Scientist: The target is the LPS export ABC transporter periplasmic protein LptC, from Spirosomataceae.

Target sequence: MRLFLGLLLLGILTSCKKNGETETPFVYLGPIMTIDDLAVTYSDSGRVAVKMSTAVQEKMQNEDEYYPKAIYVNFINEDAVEYSSLRGDSGRYIKKEDHYIIMGNVFFYNREEQQSLSTNELIWNPKKKKIYTDKRVQVNTPTDQLIGNGMESDQDFSNYKFIGGITGYFKVDSLITQPDTSQSRVLN

Starting minibinder: MPRKKIEIEVGDGVTVYLEIDDDGFLFIDIDADDGRIIEVDVTRERDDDDNSTIYIFKISSRKKQ

Computed backbone of the complex, before any changes:
């Protein structure tokens, strides 16, 4: 009777021992949470400061966030006015760096400065209120254009830093002085 | 008082000052660290459609070899 039980146990153990070798554990690399039609408001000191919307947010195990669909961000000043906007075709939040990467047809517009920024990829740090890219970037105002490869700036566009140089133009109103139509005489 | 004044960093150790004065003329001033080579190209063109002046510029820097 013991030999029969021993053979049965050996058969079971043999089957388990084949699986006791280190097969690579399955590592789930997909999202741990998915939110459809996300609309979020972020408040600072009890006042709404940022509104963000997107069709899909995916939160990963490492707390990164993926935005596979278009992402829209609106910035709101102390008077509750939307003064700036940012959009891209997709985005990612990188937890370790505490910043966003906005990708594809990126357009950042500051209404107060009447300035826009266009690029293929923009890194945005909302806490530091800084933007930067290592891609071709175009900054426009109603009269001016600056183009560079790589840029860092504050969100208010007060200080530009370009990495590889700039090209661009300034358009200036006519230099033509209108003719003086006065017919006064000077008596000596 | 200038119509426009812009200060831009271009790479490490180069600051470019772009100014349109009251008469509409472009001035470029560059403050660069030793060991940088600065390349500047400026073209002035008249836009006949609205009688305006367009300043087209290219500014780059590189380290000396």

Colleague: All structures and effects on binding here are computed predictions, not measurements.

Scientist: What do T53I and I56F do in the first round?

Colleague: They are predicted to be advantageous and enter the baseline. Both sit in the binder's fifth strand. Position 53 keeps its backbone hydrogen bond to target Val172, while Phe56 rests against target Tyr169, which isoleucine only grazes. That aromatic contact may explain the gain, though the mutations come together.

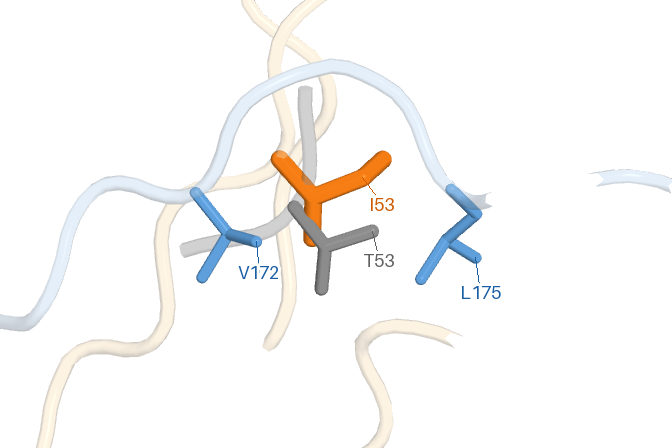
T53I beside target Val172 and Leu175, with the old side chain gray, the new one orange and target residues blue. Here and below, any dashes link polar atoms that lie close in one sampled model; some don't hold up in repeat predictions, and the text doesn't count them.

Scientist: What about K4V with I53M?

Colleague: The pair ranks far lower. In the binder's first strand, Lys4 forms a salt bridge with target Asp144 and a hydrogen bond with Thr143. Valine can do neither and retains only the contact with target Phe170. Met53 preserves its backbone bond, so I suspect position 4.

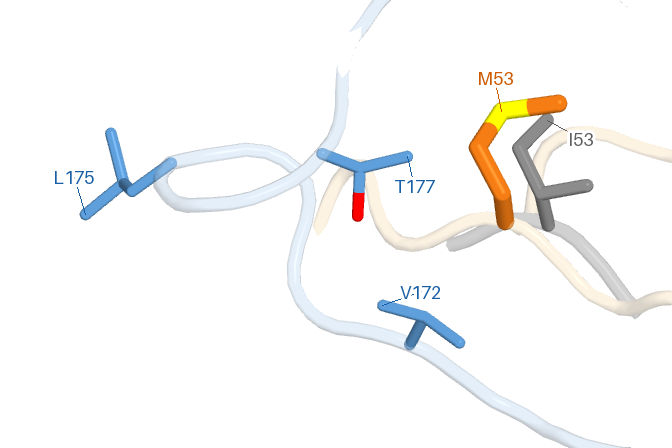
I53M near target Val172, Leu175 and Thr177.

Scientist: And I20L with G24L?

Colleague: They are expected to hurt. Leu24, in the third strand, reaches target Val172 and Ser174, but position 20, in the second, loses target Phe170. Binder Tyr55 also leaves Val172. The new contacts apparently fail to replace the old hydrophobic fit.

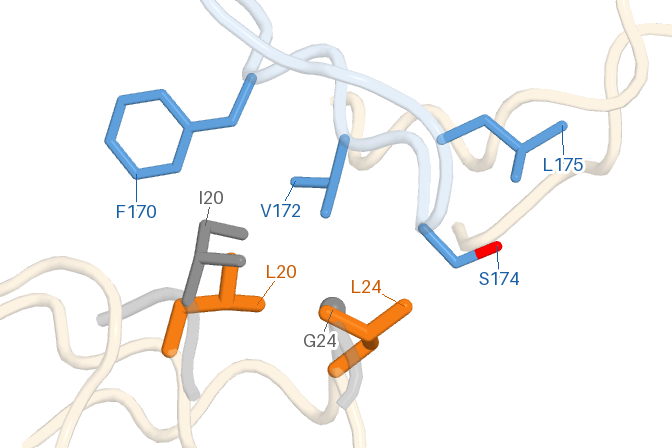
G24L and I20L with target Phe170, Val172, Ser174 and Leu175.

Scientist: How do N51H and I53F fare?

Colleague: They rank lower. In the fifth strand, His51 gains a backbone hydrogen bond to target Ser174, and Phe53 adds contact with target Leu175. Those gains leave the decline unexplained.

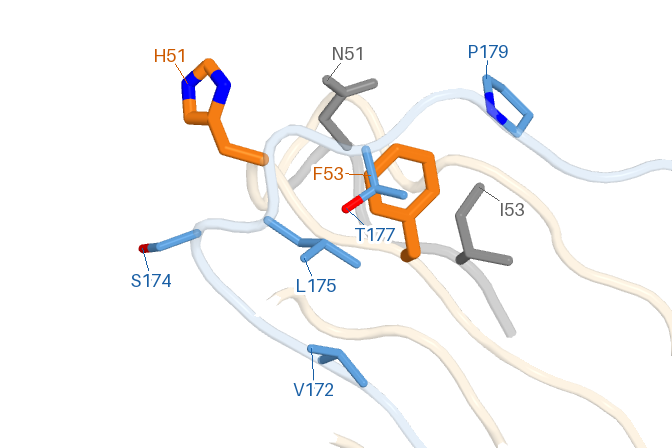
I53F and N51H near target Val172, Ser174 and Leu175.

Scientist: Suppose we make I8V and D22E.

Colleague: That is predicted to strengthen binding, and both carry forward. In the first strand, the smaller Val8 gives up target Leu146 and Phe162, keeps Ile166 and gains Gly165. Loop residue 22 goes from brushing target Ile176 to having no lasting contact. Valine may sit more comfortably here, but neither mutation is isolated.

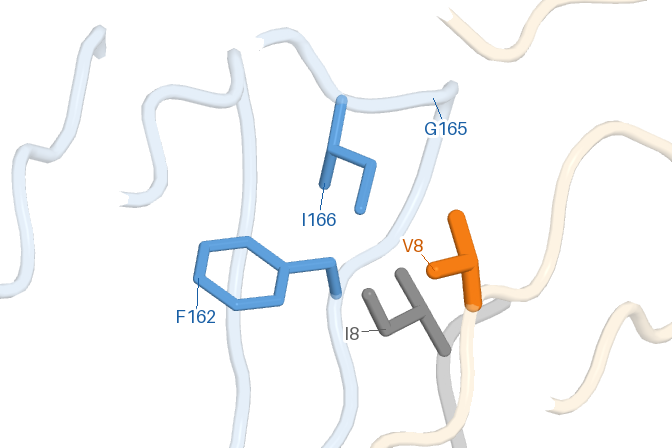
I8V by target Phe162, Gly165 and Ile166, with the old binder overlaid on the new pose.

Scientist: What happens with K4Y and D47E?

Colleague: They are predicted to be highly damaging. The variant has no reliable placement on the target. Tyrosine removes the charge that pairs with target Asp144, and glutamate lengthens the fourth-strand side chain that pairs with target Lys171. Either could be responsible.

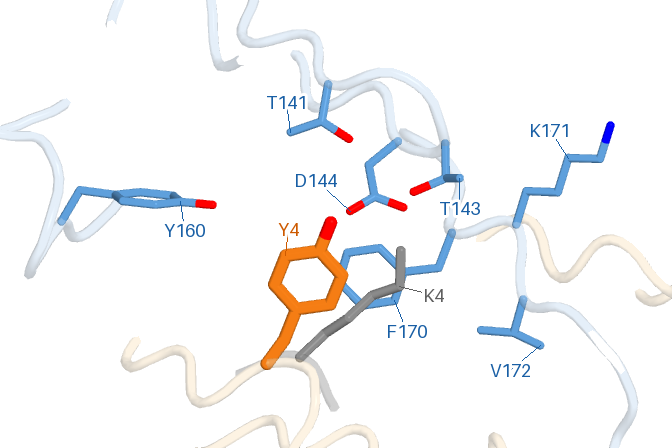
K4Y near target Thr143, Asp144 and Phe170, with the variant overlaid on the baseline pose.

Scientist: How about K58W with I59F?

Colleague: They rank much lower. At this end of the fifth strand, Trp58 is as marginal a contact as lysine. Phe59 leans on target Ile166 but loses the backbone hydrogen bond to it, and binder Glu9 loses its own to target Gly164. The bulky rings may disturb strand pairing.

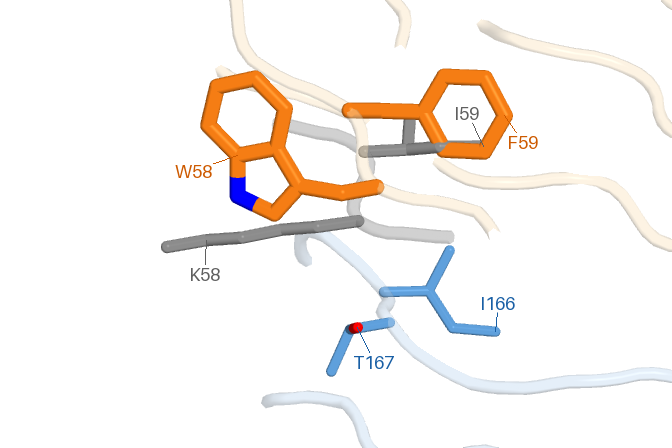
I59F and K58W beside target Ile166 and Thr167.

Scientist: What comes of G24N and S52T?

Colleague: They are predicted to weaken binding. Both new residues touch target Val172, but position 52, in the fifth strand, leaves target Lys171 and Asp173. Binder Asp50 also loses its salt bridge to Lys171, which may outweigh the added packing.

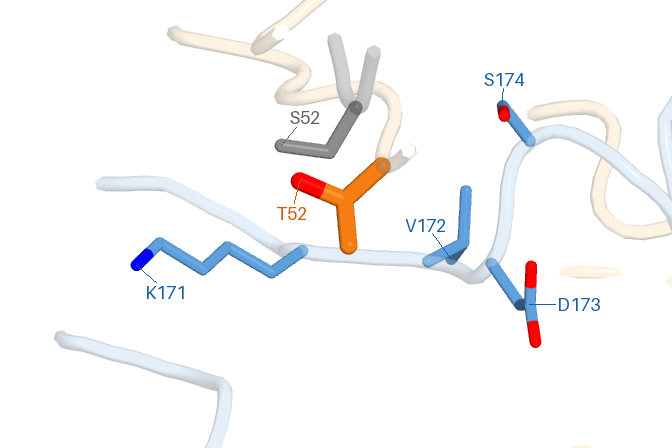
S52T with target Lys171, Val172, Asp173 and Ser174.

Scientist: And F25M alone?

Colleague: It is predicted to be harmless, with no gain, so the baseline stays. Phe25, in the third strand, only skims target Leu175, and methionine makes no persistent contact. Little seems to be at stake there.

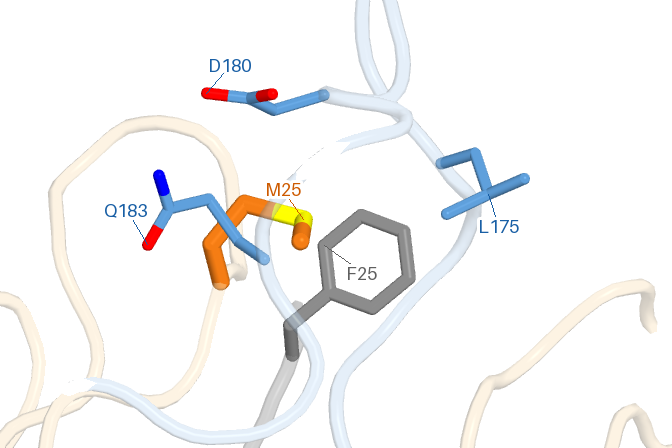
F25M near target Leu175, Asp180 and Gln183.

Scientist: What do you make of D23S with I59S?

Colleague: They are expected to hurt badly. Loop position 23 remains at the fringe, near target Ile176. Ser59 keeps the backbone bond to target Ile166 and adds a side-chain hydrogen bond, so the contacts give no clear explanation. Isoleucine's hydrophobicity and preference for strands might matter.

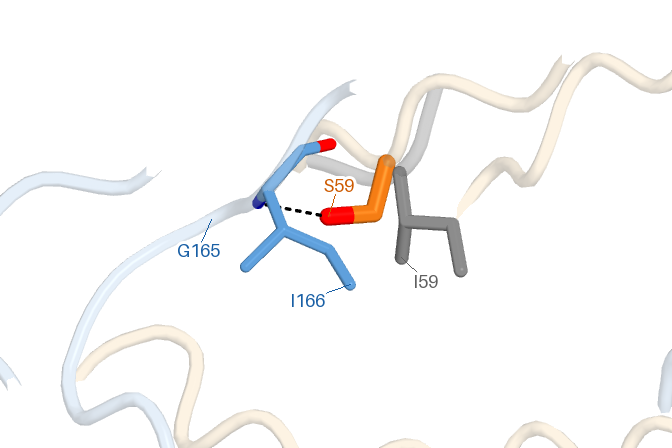
I59S by target Gly165 and Ile166, with the old binder overlaid on the new pose.

Scientist: Where do E9R and F57I land?

Colleague: They rank far below the baseline. In the first strand, Arg9 keeps its backbone bonds but replaces the salt bridge to target Lys161 with a like charge. In the fifth, Phe57 spans target Leu146, Ile166, Gly168, Tyr169 and Phe170, whereas isoleucine packs only against Ile166 and Phe170. Both losses are plausible causes.

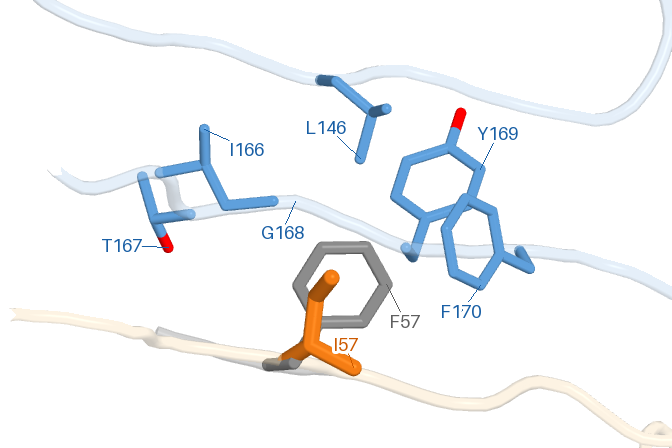
F57I among target Leu146, Ile166, Tyr169 and Phe170.

Scientist: What about Y55L with I59M?

Colleague: The combination is predicted to be very harmful, and no dependable bound arrangement emerges. In the baseline, these fifth-strand residues make backbone bonds to target Phe170 and Ile166, respectively, so strand pairing may be disrupted.

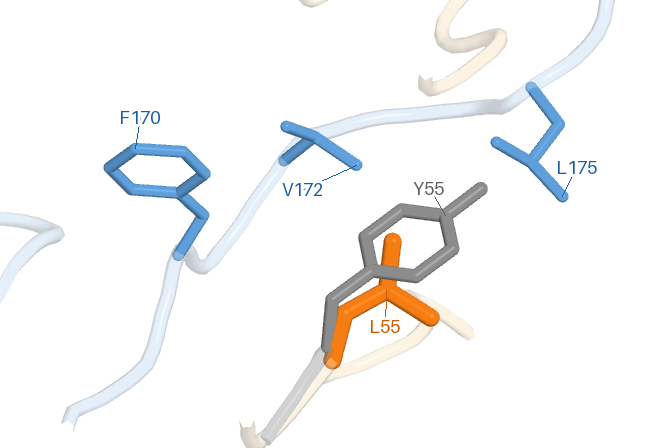
Y55L near target Phe170, Val172 and Leu175, with the variant overlaid on the baseline pose.

Scientist: And Y55L by itself?

Colleague: It is predicted to be tolerated, ranking about level, and is not kept. Leucine loses the packing on target Val172 but preserves the backbone bond to Phe170. That points to I59M, alone or in combination, as the previous round's problem.

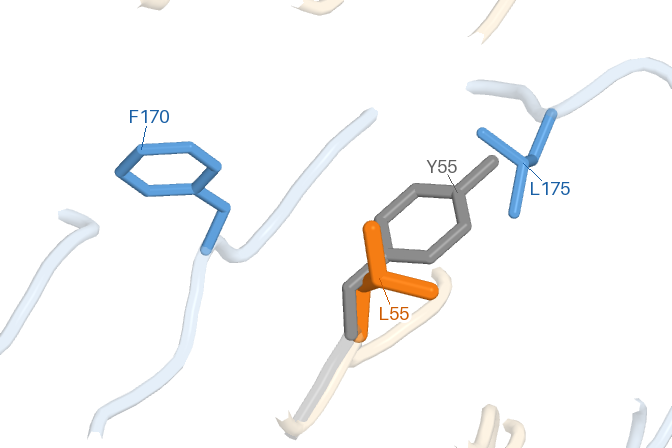
Y55L by target Phe170 and Leu175, with the old binder overlaid on the new pose.

Scientist: What does K4V do on its own?

Colleague: It is predicted to weaken binding sharply. Valine loses the bonds to target Thr143, Asp144 and the Lys171 backbone. Binder Arg3 takes over the latter two partners, apparently without making up the loss. K4V alone could therefore account for the second round's decline.

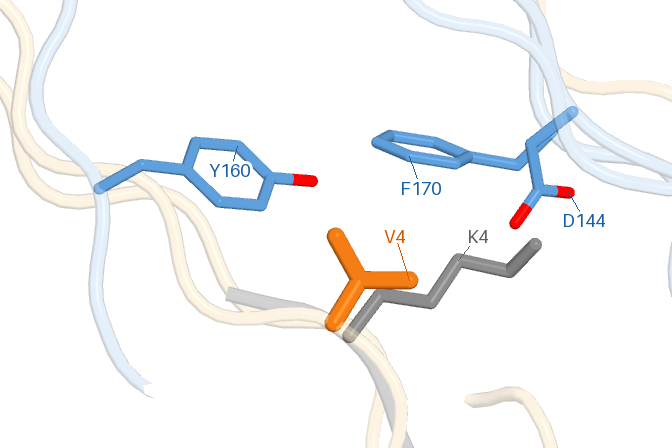
K4V near target Asp144, Tyr160 and Phe170, with the old binder overlaid on the new pose.

Scientist: And K4W with F56I?

Colleague: They are predicted to be neutral, so the baseline stands. The binder shifts, and Trp4 lies against target Gln115, Val139, Thr141, Leu146 and Tyr160 while hydrogen bonding to Asp144. Binder Arg3 assumes lysine's polar contacts, and Ile56 largely lets go of target Tyr169. Tryptophan's broad surface may compensate where valine cannot, though its effect is not isolated.

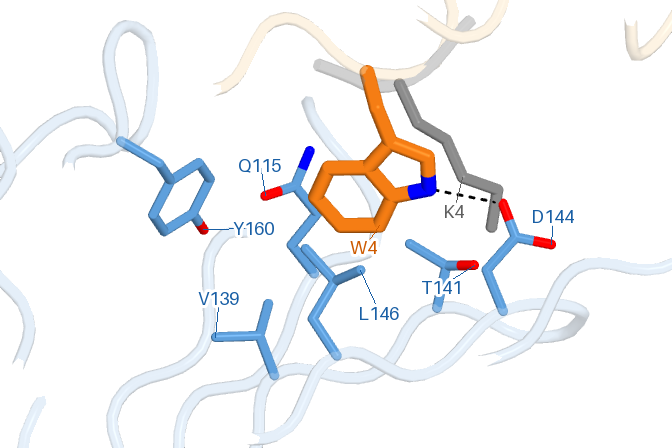
K4W among target Gln115, Val139, Asp144, Leu146 and Tyr160, with the old binder overlaid on the new pose.

Scientist: How does E9D fare?

Colleague: It is expected to help and joins the baseline. Aspartate keeps the salt bridge to target Lys161 and the backbone bonds to Phe162 and Gly164, and adds contact with Ile163. The shorter acid may fit more snugly against the target's strand, although binder Val8 loses contact with target Gly165.

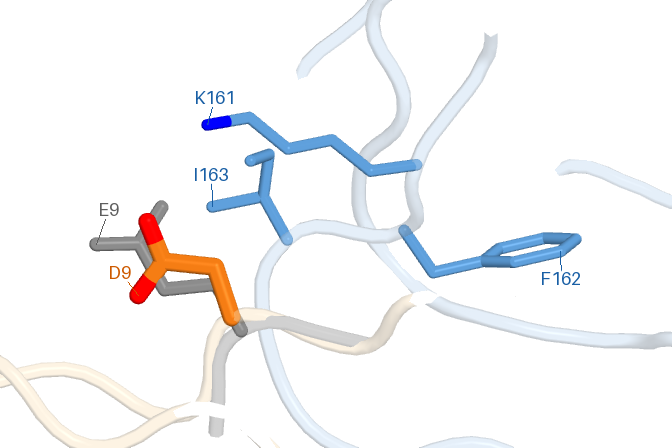
E9D beside target Lys161, Phe162 and Ile163.

Scientist: Which design is best overall?

Colleague: The one carrying I8V, E9D, D22E, T53I and I56F. It ranks far above the start, with a confidently predicted interface.

Final sequence: MPRKKIEVDVGDGVTVYLEIDEDGFLFIDIDADDGRIIEVDVTRERDDDDNSIIYFFKISSRKKQ

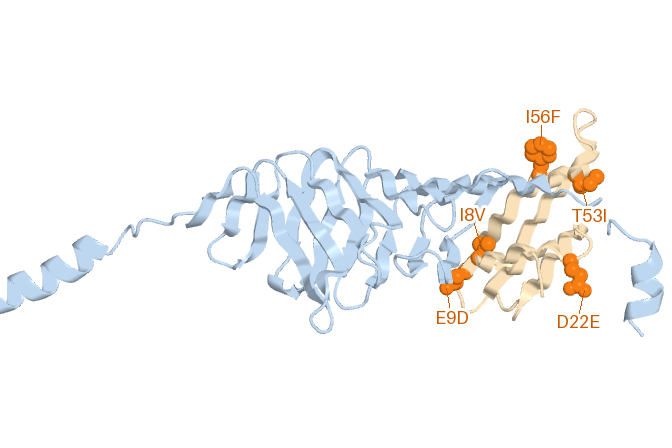
The final complex, with the target pale blue, the binder pale orange and side chains that differ from the start as orange spheres.

Scientist: So what does this target want from a binder?

Colleague: The predictions favor backbone pairing on two fronts: binder positions 7 and 9 along target Phe162 to Gly164, and positions 53, 55, 57 and 59 along target Ile166 to Val172. Hydrophobic binder residues Ile6, Ile20, Leu26 and Phe57 gather around target Phe170, with Val8 on Ile166 and Phe56 on Tyr169. Charges are matched too: binder Lys4 meets target Asp144, Asp9 meets target Lys161, and Asp47 and Asp50 meet target Lys171.

The predictions most clearly disfavor valine at binder position 4, although tryptophan may serve there in a shifted pose. They also argue against replacing Ile59, enlarging Gly24, reversing the charge at 9 or shrinking Phe57, though that evidence comes from paired mutations. Methionine at 25 and leucine at 55 are each predicted to be tolerated.